# A nanobody against a carboxymuconolactone decarboxylase-like protein

The target is a carboxymuconolactone decarboxylase-like domain-containing protein from Pseudomonadota.

Target sequence: MARLTVHTQETAPAGAKPYLEKIHEMMGMVPNVFGVFANAPVALQCYQELNQINAKTQFSPVEIEVIQITTAAYNQCQFCLAAHSVMAKQKLAFDDDFLTALQTGNPVDHKKYAALQAFTRAILENKGNVSDQELANFFAAGYTQQHVLEVFVGVSLATLTNYVNNLAHPEINPEWTEFAANLPETDPSAPKAYYL

Starting nanobody, numbered sequentially along the chain: QVQLQESGGGSVQAGGSLTLSCAASGYIYGIFNMGWFRQAPGKENEGVAAIYFMFGKTTYADSVKGRFTISRDNAKDTVYLRMNSLKPEDTAIYYCASYVLEKGSGEFYEYWGQGTQVTVSS

Every structure and outcome described here is a computed prediction, not an experimental measurement.

## CDR2 and CDR3 contacts

Round 1 makes Phe53Asn and Lys103Tyr in the binder, producing much weaker predicted binding than the starting design, which remains the incumbent. The backbone of Phe53 originally hydrogen-bonds to target Gln90, while Lys103 bonds to the backbone of target Ala55, Thr57 and Phe59. Tyrosine probably cannot replace an ammonium group serving several carbonyls, but the variant has no reliable pose and neither mutation is isolated.

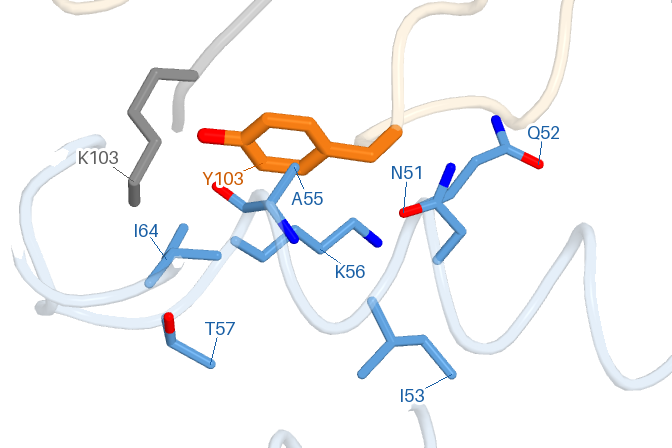
Lys103Tyr overlaid on the earlier pose near target Ala55 and Thr57, with the old side chain gray, the new one orange and target residues blue. In every panel, a dashed line is a polar contact in that particular model; the text counts only contacts that most of the models share.

In round 2, scoring places Tyr52Arg far below the incumbent. The tyrosine lies against target Met26, Met27 and Gly28, whereas the arginine variant cannot be placed with confidence. This largely nonpolar patch plausibly suits a ring better than a flexible, charged chain.

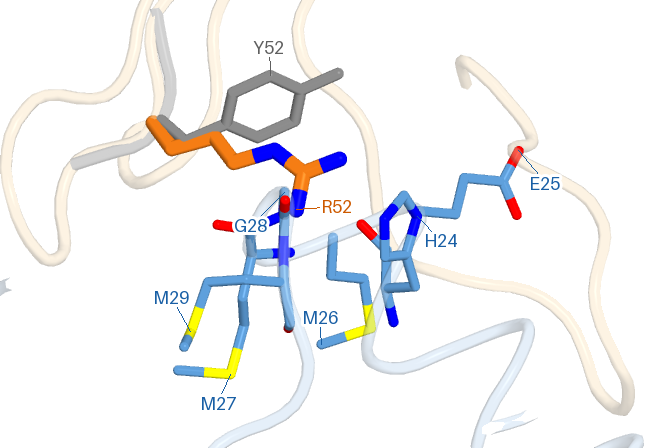
Tyr52Arg overlaid on the earlier pose beside target Met26, Met27 and Gly28.

With Tyr99Gln and Phe108Tyr in round 3, the predicted interaction suffers badly. Both original rings touch target Met26; Tyr99 also hydrogen-bonds to target Glu25, and Phe108 meets target Gln52. Added polarity around the methionine may be unwelcome, though no dependable pose emerges to show which mutation matters.

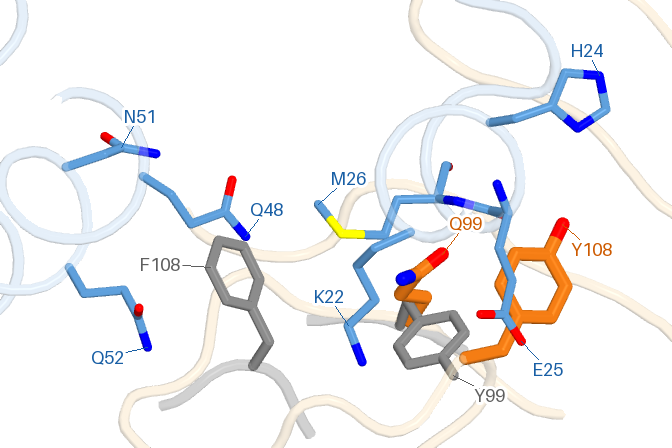
Tyr99Gln and Phe108Tyr overlaid on the earlier pose near target Glu25, Met26 and Gln52.

Round 4 pairs Tyr99Phe with Leu101Tyr and yields much weaker computed binding. The first removes the hydroxyl that bonds to target Glu25, and the second enlarges a side chain resting on target Ala55. Either the lost bond or crowding could contribute, but the variant's placement is uncertain.

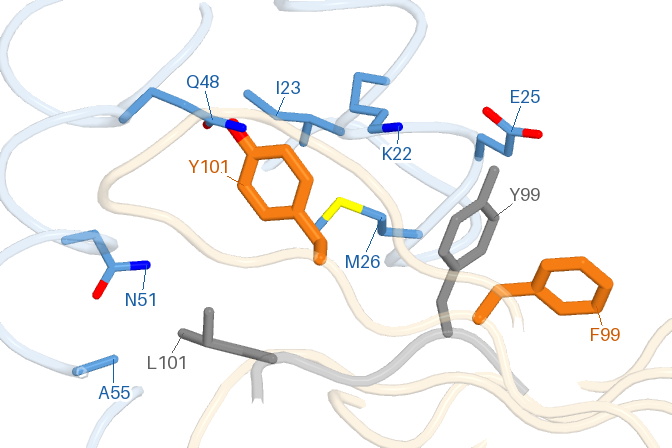
Tyr99Phe and Leu101Tyr overlaid on the earlier pose near target Glu25, Met26 and Ala55.

## The methionine-rich surface

Phe32Ile, in round 5, scores about level with the incumbent and is not kept. Isoleucine packs against target Met26 as phenylalanine does, suggesting that the ring is dispensable. Nearby, binder Tyr29 trades packing on target Ile64 for Lys91 and Leu92.

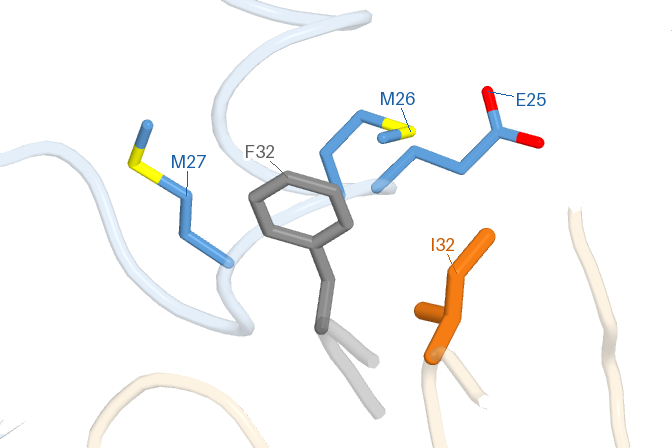
Phe32Ile beside target Glu25, Met26 and Met27.

Round 6 introduces Met54Asn, and the modelled interaction suffers severely. Binder Met54 sits in CDR2, among target Met27, Val86, Met87 and Trp176. The variant finds no convincing pose, probably because a short, polar amide makes a poor filling for this hydrophobic pocket.

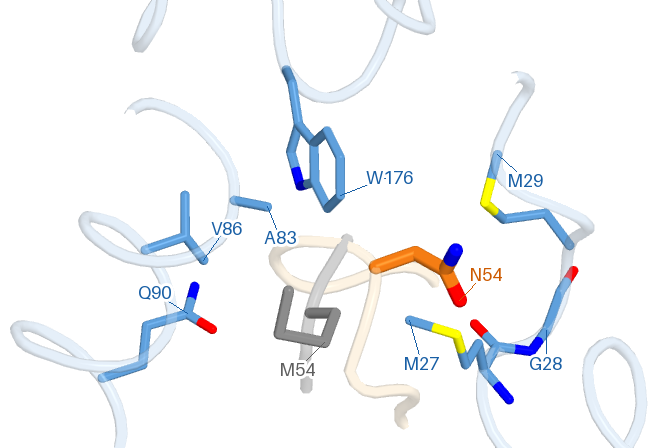
Met54Asn overlaid on the earlier pose among target Met27, Val86 and Trp176.

What Phe55Val and Lys57Tyr produce in round 7 is much weaker predicted binding. Phe55 covers target Met27, Met29, Glu175 and Trp176, and Lys57 hydrogen-bonds to the backbone of target Gly28. Valine offers less surface and tyrosine lacks lysine's amine, but without a trustworthy pose both explanations remain conjecture.

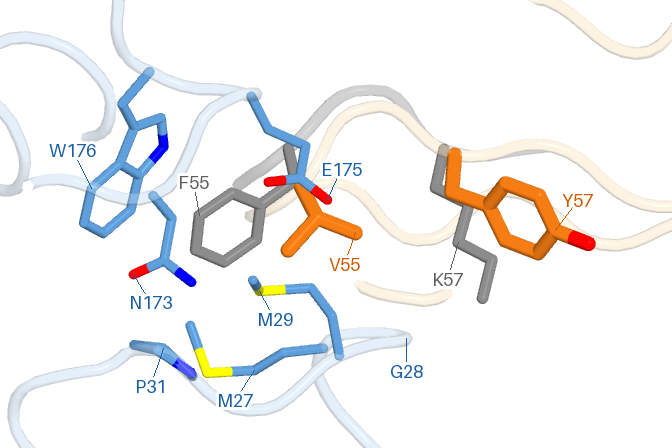
Phe55Val and Lys57Tyr overlaid on the earlier pose near target Gly28, Met29 and Trp176.

Round 8 combines Ile28Thr and Phe55Ile, and scoring places the pair above the incumbent, so both are carried forward. In CDR1, Ile28 only grazes target Pro61, whereas Thr28 makes a backbone hydrogen bond to target Lys91. Ile55 keeps a nonpolar surface against target Met29 and Glu175 and adds Gly28. Elsewhere CDR1 gains packing, while binder Lys103 loses some. A better-seated CDR1 may explain the gain, although neither mutation can take the credit alone.

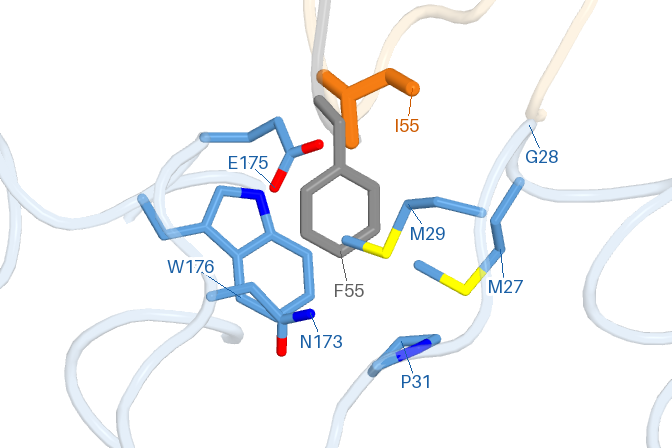
Phe55Ile beside target Gly28, Met29 and Glu175.

Under Met54Phe in round 9, the predicted interaction deteriorates sharply. The incumbent's methionine still occupies the pocket of target Met27, Val86, Met87 and Trp176, but the variant has no credible placement. Since asparagine also fares poorly, the pocket seems to require a suitable shape or flexibility as well as hydrophobicity.

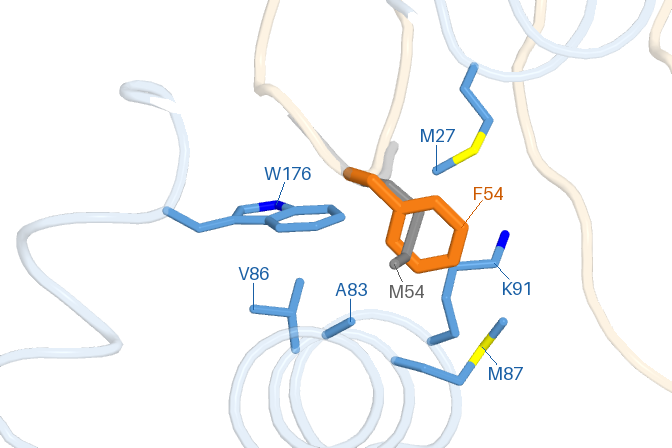
Met54Phe among target Met27, Val86, Met87 and Trp176.

Round 10 brings Ile55Leu and Gly106Ser, which give far weaker modelled binding. Ile55 rests on target Gly28, Met29 and Glu175, and the Gly106 backbone bonds to target Gln52. Shifted branching could spoil the first contact, or serine could restrict the CDR3 backbone; the pose is too uncertain to say.

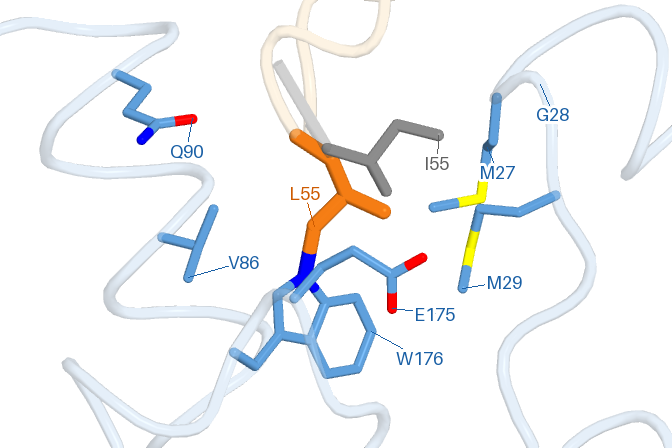
Ile55Leu near target Gly28, Met29 and Glu175.

In round 11, Asn33Asp scores far below the incumbent. Asn33 hydrogen-bonds to the backbone of target Met26, while aspartate merely brushes that residue and Glu25. A carboxylate cannot donate such a bond and may be repelled by the glutamate. Binder Tyr27 and Tyr29 also lose packing, suggesting a wider disturbance of CDR1.

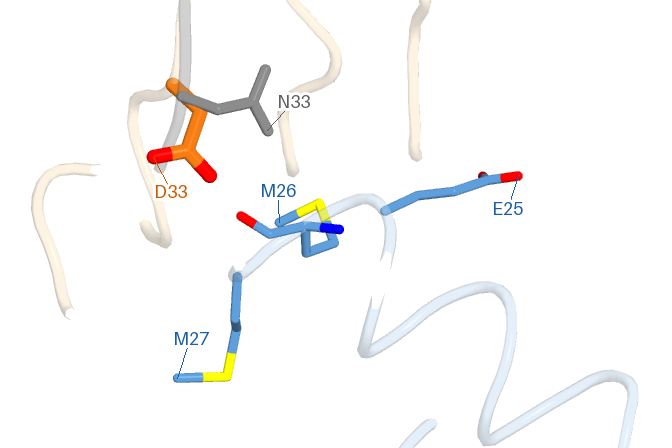
Asn33Asp beside target Glu25 and Met26.

With Tyr52Gly and Phe108Tyr in round 12, the computed interaction suffers greatly. Glycine removes the ring covering target Met27 and Gly28, and tyrosine adds a hydroxyl to the ring lying against target Met26, Gln48 and Gln52. No reliable complex results, and either change could be responsible.

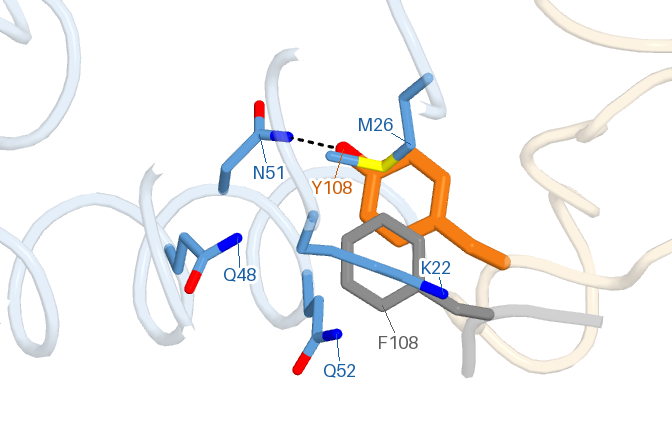
Phe108Tyr near target Met26, Gln48 and Gln52.

## CDR1 and CDR3 against the target helices

Round 13 makes Gly104Asp in CDR3, producing tighter predicted binding and a new incumbent. Glycine lightly touches target Ala55 and Lys56, and aspartate only skims Lys56. Attraction between opposite charges is plausible, but no salt bridge appears, and the contacts do not explain the gain.

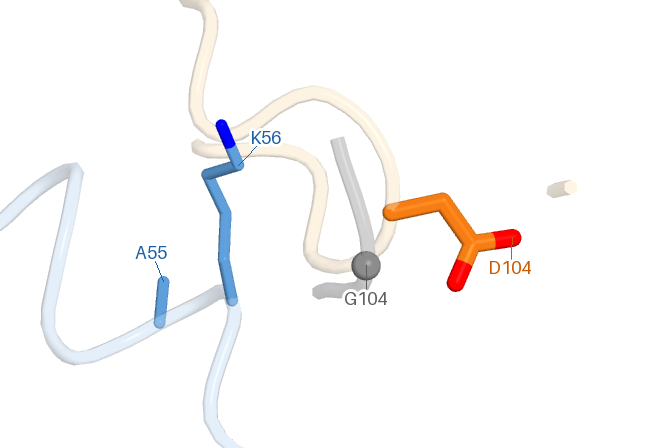
Gly104Asp beside target Ala55 and Lys56.

Scoring of Phe32Leu with Tyr99Val, in round 14, places the variant above the incumbent, and both mutations are kept. Leu32 gives up target Met26 but holds Met87, while Val99 preserves packing on target Glu25 and Met26. Binder Leu101 gains contact with target Asn51, and binder Glu110 no longer lies near the like charge of target Glu25, although binder Lys103 loses its bond to target Phe59. Together, the smaller aliphatic side chains may let the loops settle more comfortably.

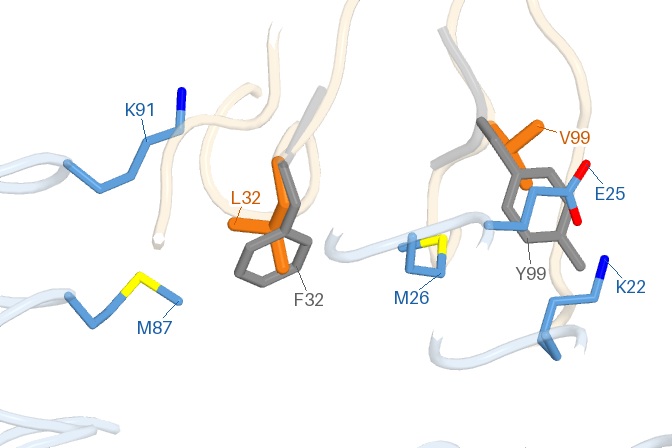
Phe32Leu and Tyr99Val near target Glu25, Met26 and Met87.

Round 15 introduces Ile31Asn, and the predicted interaction is essentially unaffected, so the incumbent stands. Both residues hydrogen-bond to target Lys91 through their backbone, which probably explains why this side-chain swap matters little.

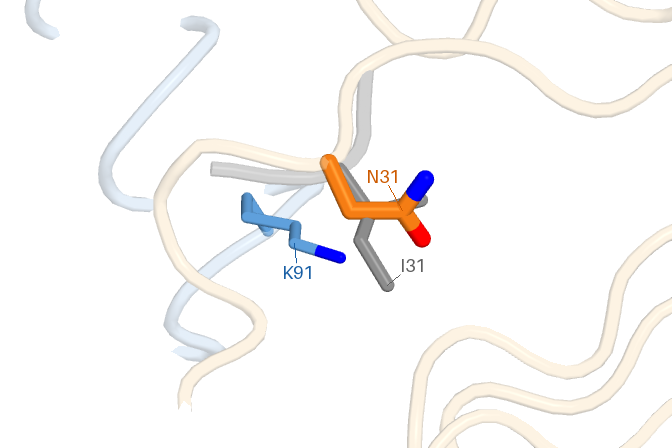
Ile31Asn beside target Lys91.

Gly106Leu and Phe108Tyr, in round 16, produce much weaker computed binding. Leu106 leans on target Lys56 but lacks glycine's backbone bond to target Gln52. Tyr108 retains target Lys22 and Met26 while losing Gln48 and Gln52. The new packing apparently fails to repay the lost hold on these helical glutamines.

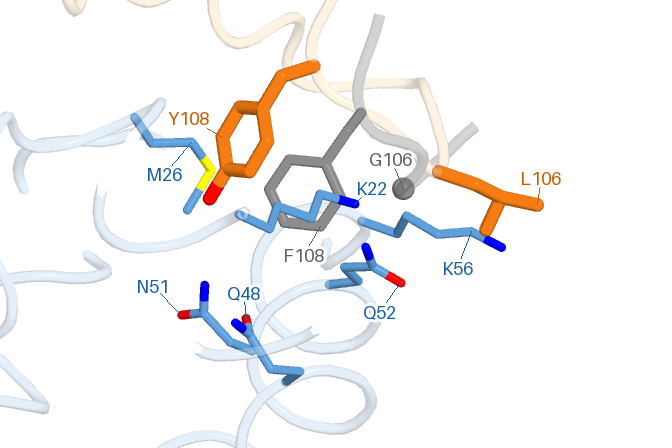
Gly106Leu and Phe108Tyr near target Met26, Gln48, Gln52 and Lys56.

Round 17 tests Tyr29Ala with Asp104Glu, and the pair scores far below the incumbent. Tyr29 spans target Pro61, Ile64, Glu65, Met87 and Leu92 and hydrogen-bonds to the glutamate; alanine reaches only the proline. The backbone bonds from binder Thr28 and Ile31 to target Lys91 also vanish. Glu104 skims target Lys56 much as aspartate does, so the missing ring is the likelier cause, though it is not tested alone.

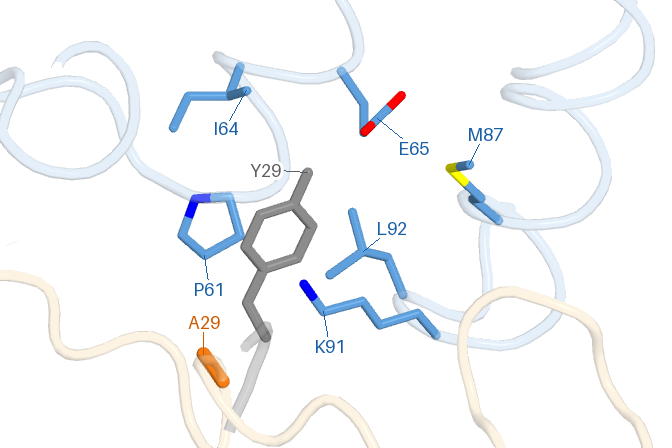
Tyr29Ala among target Pro61, Ile64, Glu65, Met87 and Leu92.

With Phe108Tyr alone in round 18, the modelled interaction suffers heavily. The ring keeps target Lys22, Met26 and Gln52 but loses Gln48, and CDR1 contacts rearrange. The site seems to accommodate a hydroxyl poorly, whether through crowding or the cost of shedding water. This mutation may therefore contribute to the losses in rounds 3, 12 and 16, leaving the effects of its partners unresolved.

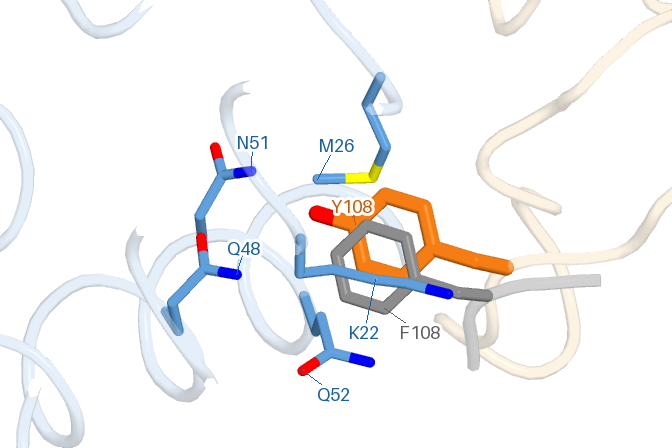
Phe108Tyr among target Lys22, Met26, Gln48 and Gln52.

## The whole interface

The best design is the incumbent from round 14, which carries Ile28Thr, Phe32Leu, Phe55Ile, Tyr99Val and Gly104Asp. It is predicted to bind far better than the starting nanobody, and its interface is modelled with confidence.

Final sequence: QVQLQESGGGSVQAGGSLTLSCAASGYTYGILNMGWFRQAPGKENEGVAAIYFMIGKTTYADSVKGRFTISRDNAKDTVYLRMNSLKPEDTAIYYCASVVLEKDSGEFYEYWGQGTQVTVSS

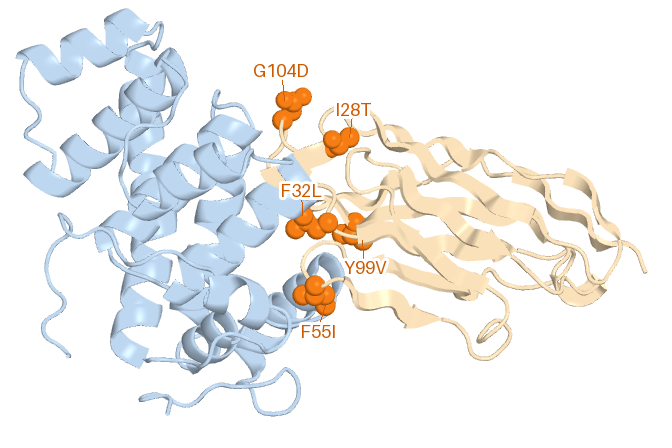
The final complex, with the target pale blue, the binder pale orange and the side chains that differ from the start as orange spheres.

The predictions favor a binder that covers the target's methionines with closely fitted, largely nonpolar side chains. The clearest preferences are binder Met54 in the pocket by target Met87 and Trp176, Tyr52 over target Met27 and Gly28, and Phe108 between target Met26 and Gln48. Evidence from paired mutations also supports Tyr29 beside target Pro61 and Glu65, and the aliphatic Leu32, Ile55 and Val99, so an aromatic ring is not needed everywhere.

Around this core, the predictions favor hydrogen bonds that involve backbone atoms. Binder Asn33 appears to need its neutral donor amide. Lys57, Lys103 and Gly106 are prudent to retain, although each is changed only alongside another mutation. The favored binder also has Thr28 by target Lys91 and an acidic Asp104 near target Lys56, while position 31 accepts isoleucine or asparagine. The changes to avoid in the binder are a short polar group or rigid ring at 54, arginine at 52, a negative charge at 33 and an added hydroxyl at 108.